Fitting a nanobody to ribosomal protein L9

How does a binder grip a surface crowded with long, flexible, charged side chains? The site on this target, 50S ribosomal protein L9 from Anaerolineae (possibly a single domain of it), is rich in arginine and lysine, with acidic residues and glycine-containing loops among them. A partner has to accommodate both its charge and its shape. All structures and effects on binding described here come from a prediction model, not from laboratory measurement.

Target sequence: MRGIRVTKESRKIDVVLVAARYTSKGDRVRVAKGYVRRGPIWGDLMLLPRKDLVERLKSGERIVVGEHAEVPGSFHTVAKVRLDEGRGGEKLVADGKDGVGDELGLPLY

Starting nanobody sequence: QVQLVESGGGLVQPGGSLRLSCVASGFTDDDYPMNWFRQAPGKEREFVAGVDTDLDVTYYADSVKGRFTVSRDDAKNTVYLQMNSLKPEDTGVYYCKRKDYEIGIFLWGQGTQVTVSS

Computed backbone of the complex, before any changes:
Amino acid sequence: MRGIRVTKESRKIDVVLVAARYTSKGDRVRVAKGYVRRGPIWGDLMLLPRKDLVERLKSGERIVVGEHAEVPGSFHTVAKVRLDEGRGGEKLVADGKDGVGDELGLPLY
Amino acid sequence: QVQLVESGGGLVQPGGSLRLSCVASGFTDDDYPMNWFRQAPGKEREFVAGVDTDLDVTYYADSVKGRFTVSRDDAKNTVYLQMNSLKPEDTGVYYCKRKDYEIGIFLWGQGTQVTVSS
Repeated sequence: MRGIRVTKESRKIDVVLVAARYTSKGDRVRVAKGYVRRGPIWGDLMLLPRKDLVERLKSGERIVVGEHAEVPGSFHTVAKVRLDEGRGGEKLVADGKDGVGDELGLPLY
Repeated sequence: QVQLVESGGGLVQPGGSLRLSCVASGFTDDDYPMNWFRQAPGKEREFVAGVDTDLDVTYYADSVKGRFTVSRDDAKNTVYLQMNSLKPEDTGVYYCKRKDYEIGIFLWGQGTQVTVSS
């Protein structure tokens, strides 16, 4: 994906997450794998620690759970990612999901 | 030309209130999250509050929760920051921030000064 132009279909997306690892308790995302928009192009697949995801959301970046589309540089959005309030603080959640902790519905890696 | 213009800053006493506005103009189509940041002298810009009406969420820095409210009027392409119970540590230049999705770069307004002092 390095150097591939962001397409019209994906121009509202800043970060696409494709997989995640959770902490040993399973209640928090430890790190996710994804692609980050760098201006008109996508960066390489990279690791994004939980703290980075939270900071990006608060800085105004749009984060989605996504899958590669047929056209390079396009992604199918599976779900939009947000922060919700929970008993232990802020939770990373995907659209329509709810739980005690973080819940993105991502494949494990 | 795309533009973000903040207004509504001023001098207030501790415990007072201010309402900031940020008007976005020249953006051609899509709606992105709009955020407030602030910068005190000698410090880095810090996040204050943000709104994404597409997700129906608002976010706040811990230091302002319960005192500040961010809202958005999509018809006017304007974001507001209602600041209540102001403290001297809220002093700084307040900036709004939005992405220009055509070129993929975040844009900042010019800022509006908020001074909370006795």

Numbering runs sequentially along each chain rather than following an antibody scheme. All mutations are in the nanobody, whose binding loops are CDR1, CDR2 and CDR3. Each candidate is made from and compared with the template, the best design so far.

What happens when Ile105 in CDR3 is changed to Glu?

Result: The mutation is predicted to improve binding, and the candidate becomes the template. Ile105 has no steady contact, and Glu105 only grazes target Gly39. Elsewhere, binder Lys99 is no longer close to the like charge of target Arg37. Relief of that repulsion, or an acid's general suitability near a basic surface, may explain the gain.

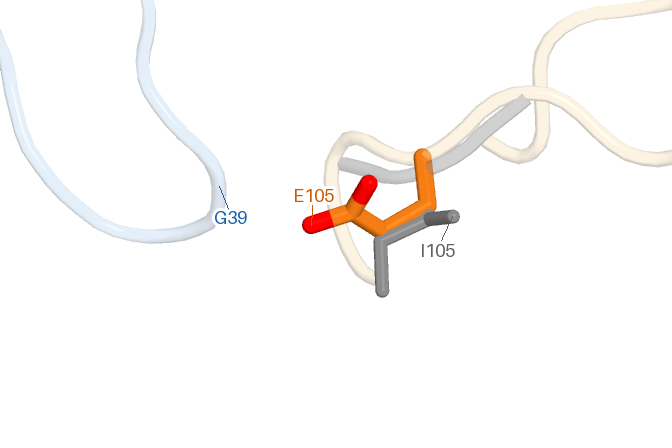
Ile105 to Glu near target Gly39, with the old side chain gray, the new one orange and target residues blue, as in all the close-ups. Here and below, any dashes link polar atoms that lie close in one sampled model; a bond that most other predictions lack is treated as absent in the text.

How does the design respond to Pro33 to Ser in CDR1 together with Tyr59 to Ala in CDR2?

Result: Predicted binding is much weaker, and the model finds no reliable placement for the candidate. In the template, Pro33 rests on target Gly60 and Arg62, while Tyr59 lies against target Lys58 and Leu83 and hydrogen-bonds to the Leu83 backbone. Both mutations remove packing surface, and their effects cannot be separated.

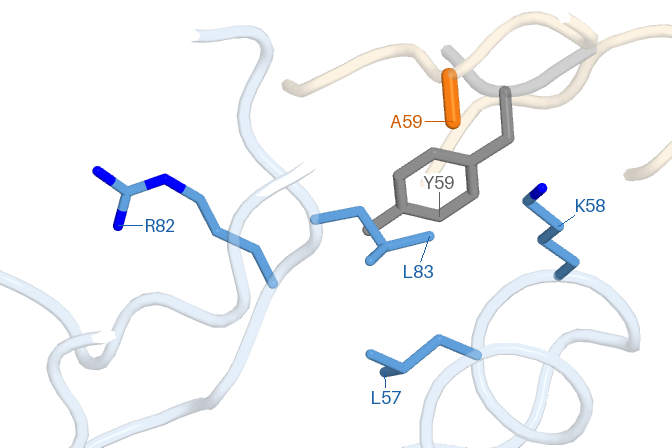
Tyr59 to Ala, with target Leu57, Lys58, Arg82 and Leu83.

What does Tyr59 to Asp do on its own?

Result: The candidate scores far below the template and has no trustworthy bound arrangement. An acid might seem suited to nearby target Lys58 and Arg82, but short, charged Asp probably cannot replace the ring's packing or reach the backbone of target Leu83.

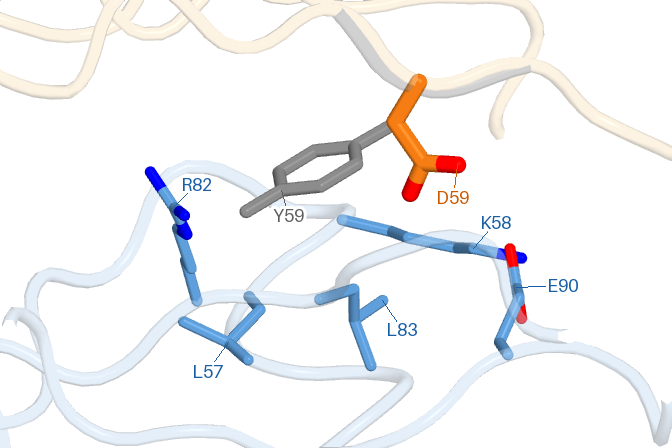
Tyr59 to Asp, laid onto the template's pose, with target Leu57, Lys58, Arg82, Leu83 and Glu90.

What follows from Asp54 to Tyr in CDR2 combined with Tyr101 to Phe in CDR3?

Result: The calculation strongly disfavors the pair, and the docking is uncertain. The first mutation removes the acid that forms a salt bridge with target Lys80. The second keeps the ring that lies on target Arg11 and Lys12 but deletes the hydroxyl bonded to target Asp14. Either loss could matter.

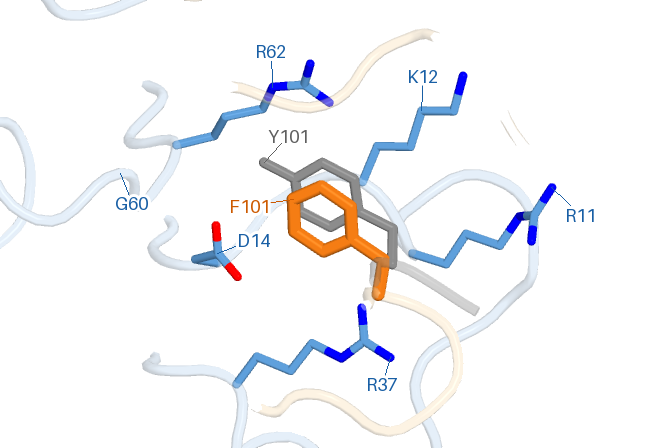
Tyr101 to Phe, with target Arg11, Lys12, Asp14, Arg37, Gly60 and Arg62.

What is the effect of Asn35 to Pro in CDR1?

Result: Predicted binding is about unchanged, so the template stays. Asn35 only brushes target Lys58, Ser59 and Gly60, whereas Pro35 settles against the latter two. Binder Tyr32 gains a hydrogen bond to target Asp14, but binder Lys97 loses its bond to the Ser59 backbone and binder Phe106 leaves Gly60. Gains and losses appear to cancel.

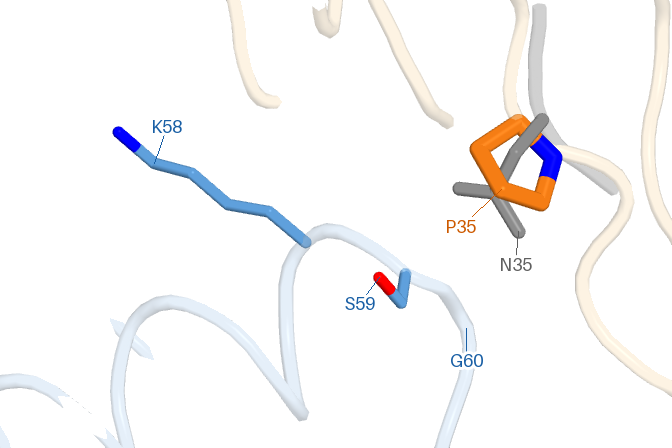
Asn35 to Pro, with target Lys58, Ser59 and Gly60.

And if Asn35 to Pro is accompanied by Gly104 to Pro in CDR3?

Result: This candidate comes out ahead in the prediction, and both prolines enter the template. Pro35 again meets target Ser59 and Gly60. Pro104 packs against target Arg38, where glycine only skimmed Arg37 and Gly39, and binder Asp31 gains a salt bridge to target Lys12. Since Pro35 alone makes no clear difference, Pro104 seems to tip the balance in its company, perhaps by stiffening CDR3 as well as adding contact.

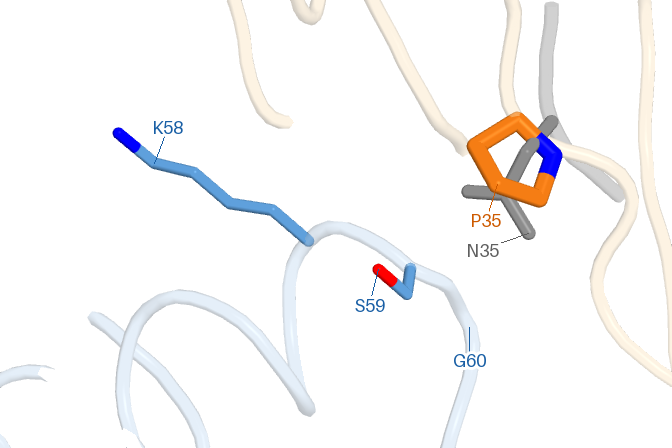
Asn35 to Pro in the double mutant, with target Lys58, Ser59 and Gly60.

How do Tyr101 to Leu and Phe106 to Ile, both in CDR3, fare together?

Result: They are predicted to impair binding greatly. In the current template, Tyr101 covers target Val6, Arg11 and Pro40 and hydrogen-bonds to the Val6 backbone. Of these, Leu101 keeps only Arg11, although its backbone bond to target Arg37 survives. Ile106 loses the hold that Phe106 has on target Ser59 and Glu61. Branched side chains seem unable to match the rings' reach, though the loss cannot be assigned to either position.

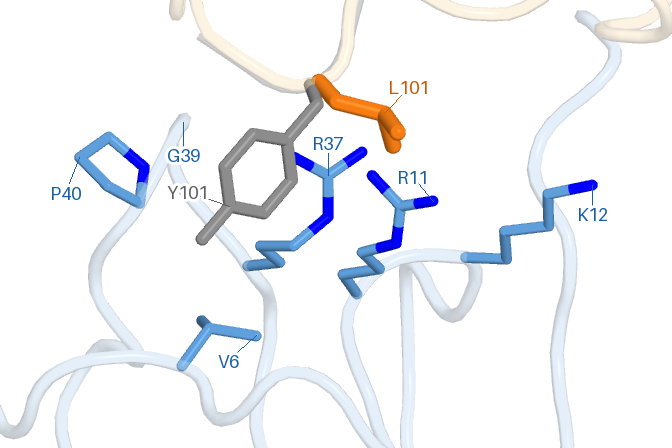
Tyr101 to Leu, with target Val6, Arg11, Lys12, Arg37, Gly39 and Pro40.

What does Pro33 to Ile do in CDR1?

Result: The candidate scores below the template. Ile33 keeps the contact with target Gly60 and adds target Arg62, but binder Tyr32 loses its hydrogen bond to target Asp14, and binder Tyr59 loses its bond to the backbone of target Leu83. A bulkier, less constrained residue may shift the fit enough to outweigh the new contacts.

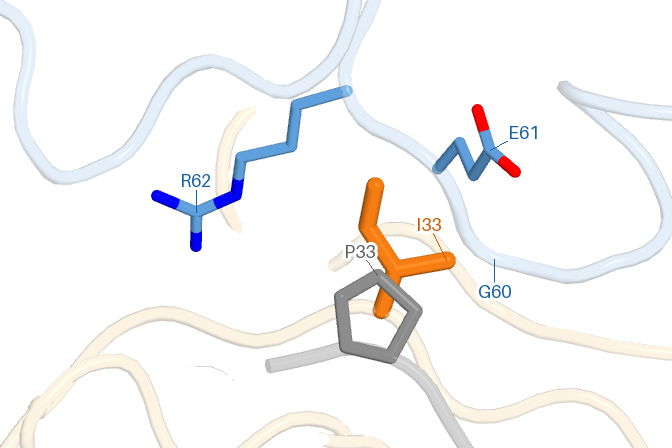
Pro33 to Ile, with target Gly60, Glu61 and Arg62.

What is the outcome of Tyr32 to Trp in CDR1?

Result: Predicted binding is far weaker. Tyr32 both touches and hydrogen-bonds to target Asp14. Trp32 spreads across target Asp14, Arg37 and Arg62 but makes no such bond. Broader contact apparently cannot make up for a well-placed hydroxyl.

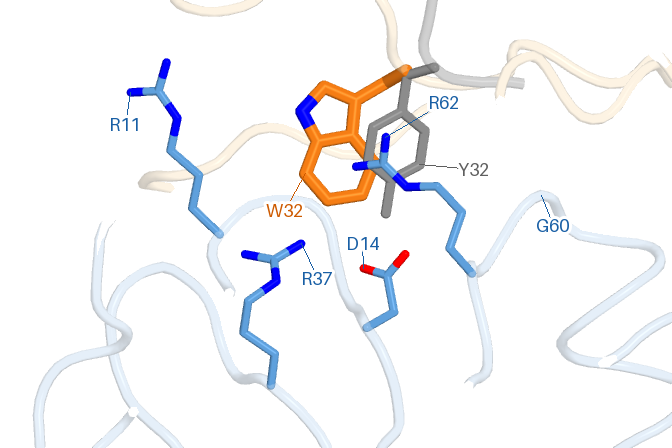
Tyr32 to Trp, with target Arg11, Asp14, Arg37, Gly60 and Arg62.

What about Tyr32 to Asn?

Result: This candidate falls far behind in the prediction. Asn32 loses target Asp14 and makes only glancing contact with target Arg62. Farther away, the salt bridge from binder Lys65 to target Glu85 disappears. Asparagine can donate a hydrogen bond but is probably too short to deliver it here.

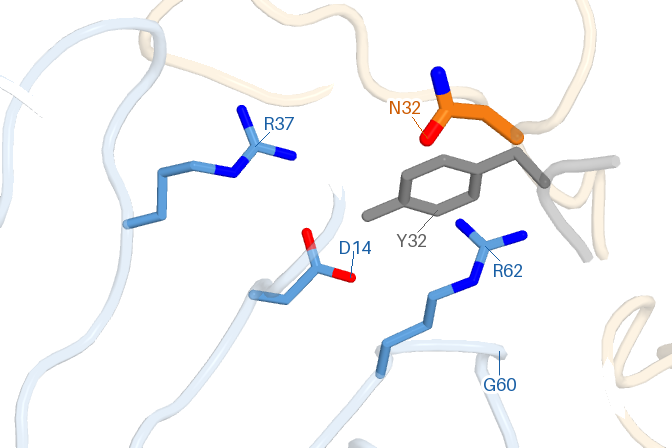
Tyr32 to Asn, with target Asp14, Arg37, Gly60 and Arg62.

How does Tyr101 to Phe fare alone on the current template?

Result: The calculation favors it, and it is carried forward. Phe101 gives up the hydrogen bond to the backbone of target Val6, yet keeps the packing on target Val6, Arg11 and Pro40 and adds packing on Arg37. Binder Pro104 also gains target Gly39. The ring seems to matter more than the hydroxyl. This casts suspicion on Asp54 to Tyr in the earlier pairing, although the template has changed since then.

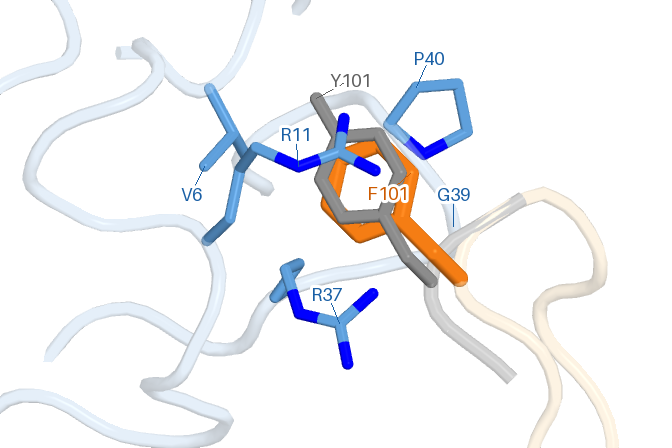
Tyr101 to Phe, with target Val6, Arg11, Arg37, Gly39 and Pro40.

What happens if Pro35 to Asn restores the starting residue in CDR1?

Result: The reversal is predicted to impair binding severely. Asn35 hydrogen-bonds to the backbone of target Ser59 but gives up proline's packing on Ser59 and Gly60. New polar contacts elsewhere do not compensate. Because the forward mutation is neutral on an earlier template, the value of Pro35 appears to depend on the mutations adopted in CDR3.

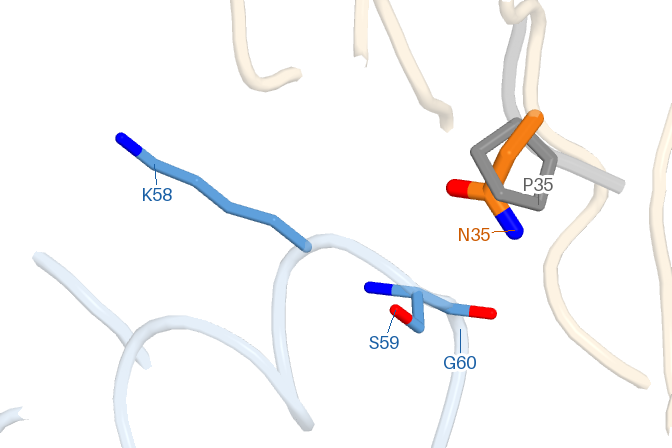
Pro35 to Asn, with target Lys58, Ser59 and Gly60.

What comes of Pro33 to Phe in CDR1 with Glu102 to Asp in CDR3?

Result: The pair scores far below the template, with no dependable model of the complex. Pro33 sits against target Gly60 and Arg62, whereas Glu102 only grazes target Gly39 and Pro40. Crowding by Phe33 would fit the isoleucine result, but shortening the acid may also contribute.

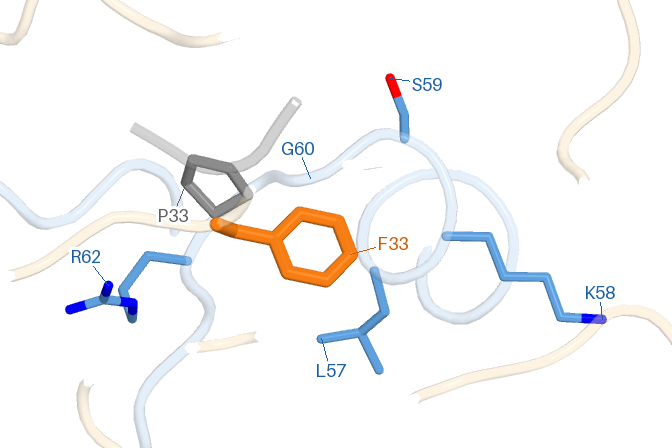
Pro33 to Phe, with target Leu57, Lys58, Ser59, Gly60 and Arg62.

What is the effect of Phe101 to Asp in CDR3?

Result: Predicted binding is much weaker. Asp101 forms salt bridges with target Arg37 and Arg62 and keeps the backbone bond to Arg37, but the ring's packing on target Val6, Arg11, Arg37 and Pro40 is gone. Exposed salt bridges compete with water, and here they seem a poor exchange for buried nonpolar surface.

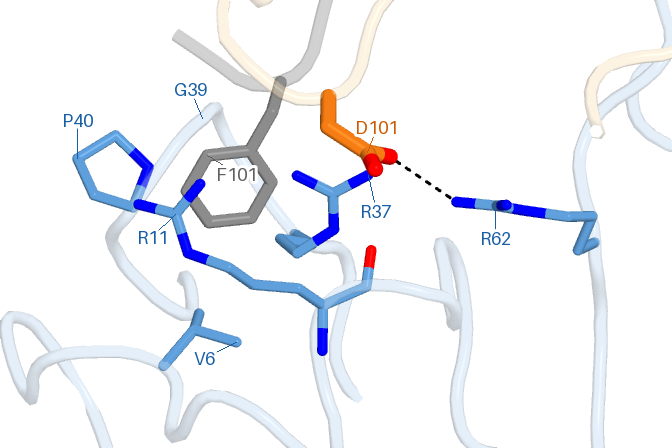
Phe101 to Asp, with target Val6, Arg11, Arg37, Gly39, Pro40 and Arg62.

How does Pro104 to Trp in CDR3 compare?

Result: It is heavily disfavored by the calculation. Trp104 lies across target Arg37, Gly39 and Pro40 but loses proline's contact with Arg38. Binder Phe37 and Lys97 also stop packing against target Ser59. The large ring may displace the binder, and the loop loses proline's restraint.

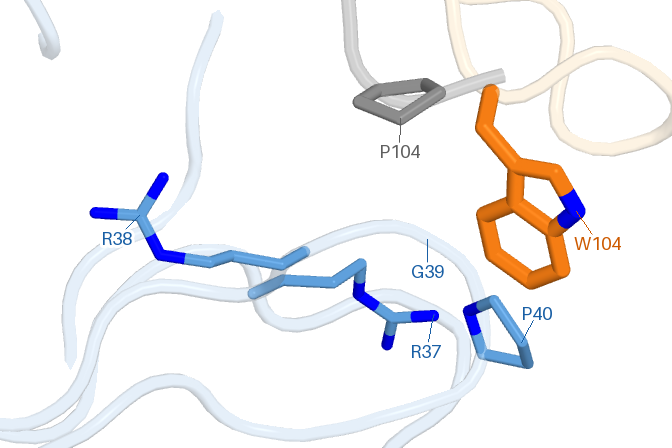
Pro104 to Trp, with target Arg37, Arg38, Gly39 and Pro40.

What do Tyr32 to Phe in CDR1 and Phe106 to Leu in CDR3 do together?

Result: The candidate comes out far behind in the prediction. Without the hydroxyl, Phe32 cannot bond to target Asp14, and it leaves Asp14, Gly60 and Arg62 for target Arg37. Leu106 keeps no steady contact where Phe106 meets target Ser59 and Glu61. Both losses echo earlier candidates, but neither is isolated here.

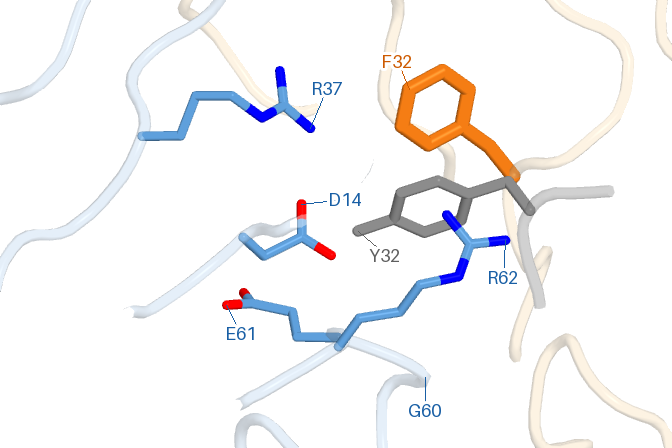
Tyr32 to Phe, with target Asp14, Arg37, Gly60, Glu61 and Arg62.

How does the design respond to Pro33 to Arg in CDR1?

Result: Predicted binding is far weaker, and the model cannot place the nanobody with confidence. Where compact proline fits against target Gly60 and Arg62, arginine likely brings both excess bulk and charge repulsion.

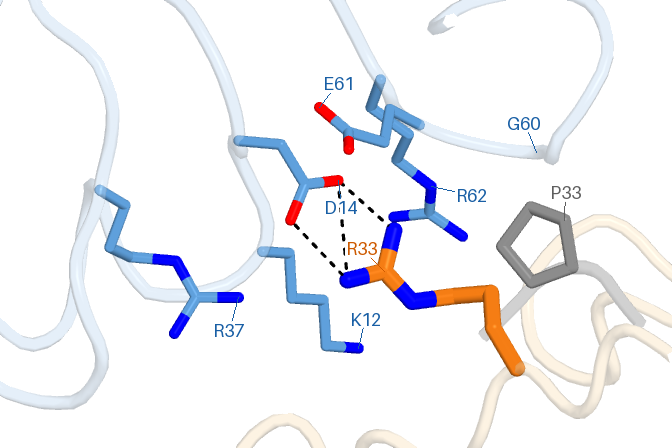
Pro33 to Arg, with target Lys12, Asp14, Arg37, Gly60, Glu61 and Arg62.

What does Asp31 to Tyr do in CDR1?

Result: The candidate scores far below the template. Asp31 only brushes target Lys12, and Tyr31 only brushes target Arg62, so direct contacts explain little. The effect may be indirect: binder Tyr32 and Pro33 lose their packing on Arg62, binder Pro35 leaves target Gly60, and binder Lys99 comes close to the like charge of target Arg37.

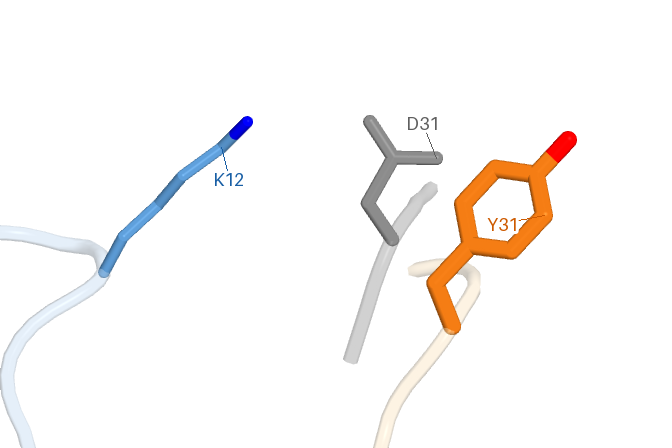
Asp31 to Tyr, with target Lys12.

The best design overall carries Asn35 to Pro, Tyr101 to Phe, Gly104 to Pro and Ile105 to Glu. It scores far above the starting nanobody, and its interface is predicted with confidence.

Final nanobody sequence: QVQLVESGGGLVQPGGSLRLSCVASGFTDDDYPMPWFRQAPGKEREFVAGVDTDLDVTYYADSVKGRFTVSRDDAKNTVYLQMNSLKPEDTGVYYCKRKDFEIPEFLWGQGTQVTVSS

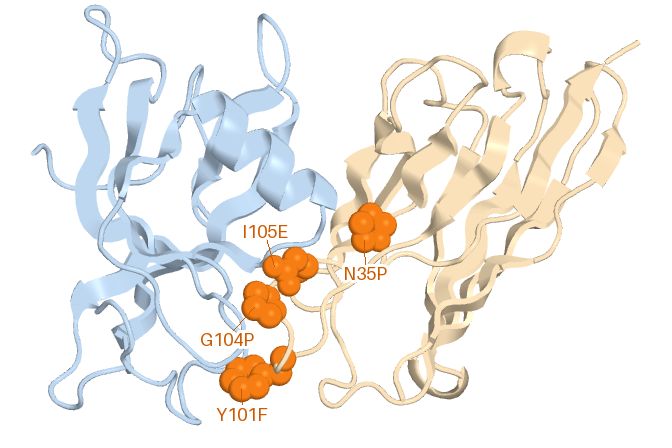
The final complex, with the target pale blue, the binder pale orange and the side chains that differ from the start as orange spheres.

What, then, does this target want from a binder? The predictions favor well-fitted rings at the interface. In CDR1, that means Tyr32 with its hydroxyl on target Asp14, and compact prolines at 33 and 35 against the target's Ser59 to Arg62 stretch. In CDR2, it means Tyr59 on target Leu83. In CDR3, it means an aromatic ring at 101, preferably Phe, against target Val6, Arg11, Arg37 and Pro40, with Pro104 on target Arg38 and Gly39. Binder Phe106, on target Ser59 and Glu61, also looks worth keeping, although it is never changed alone.

Acids are favored at binder positions 31 and 105, despite little direct contact. The modelled interface also retains salt bridges from binder Asp54, Lys65 and Lys99 to target Lys80, Glu85 and Glu61, respectively, whose separate worth is untested.

The predictions argue against trading the ring at 59 or 101 for an acid, enlarging the prolines at 33 or 104, placing positive charge at 33, and replacing Tyr32 with a larger or smaller residue. On this charged surface they favor close fit over extra salt bridges or sheer bulk.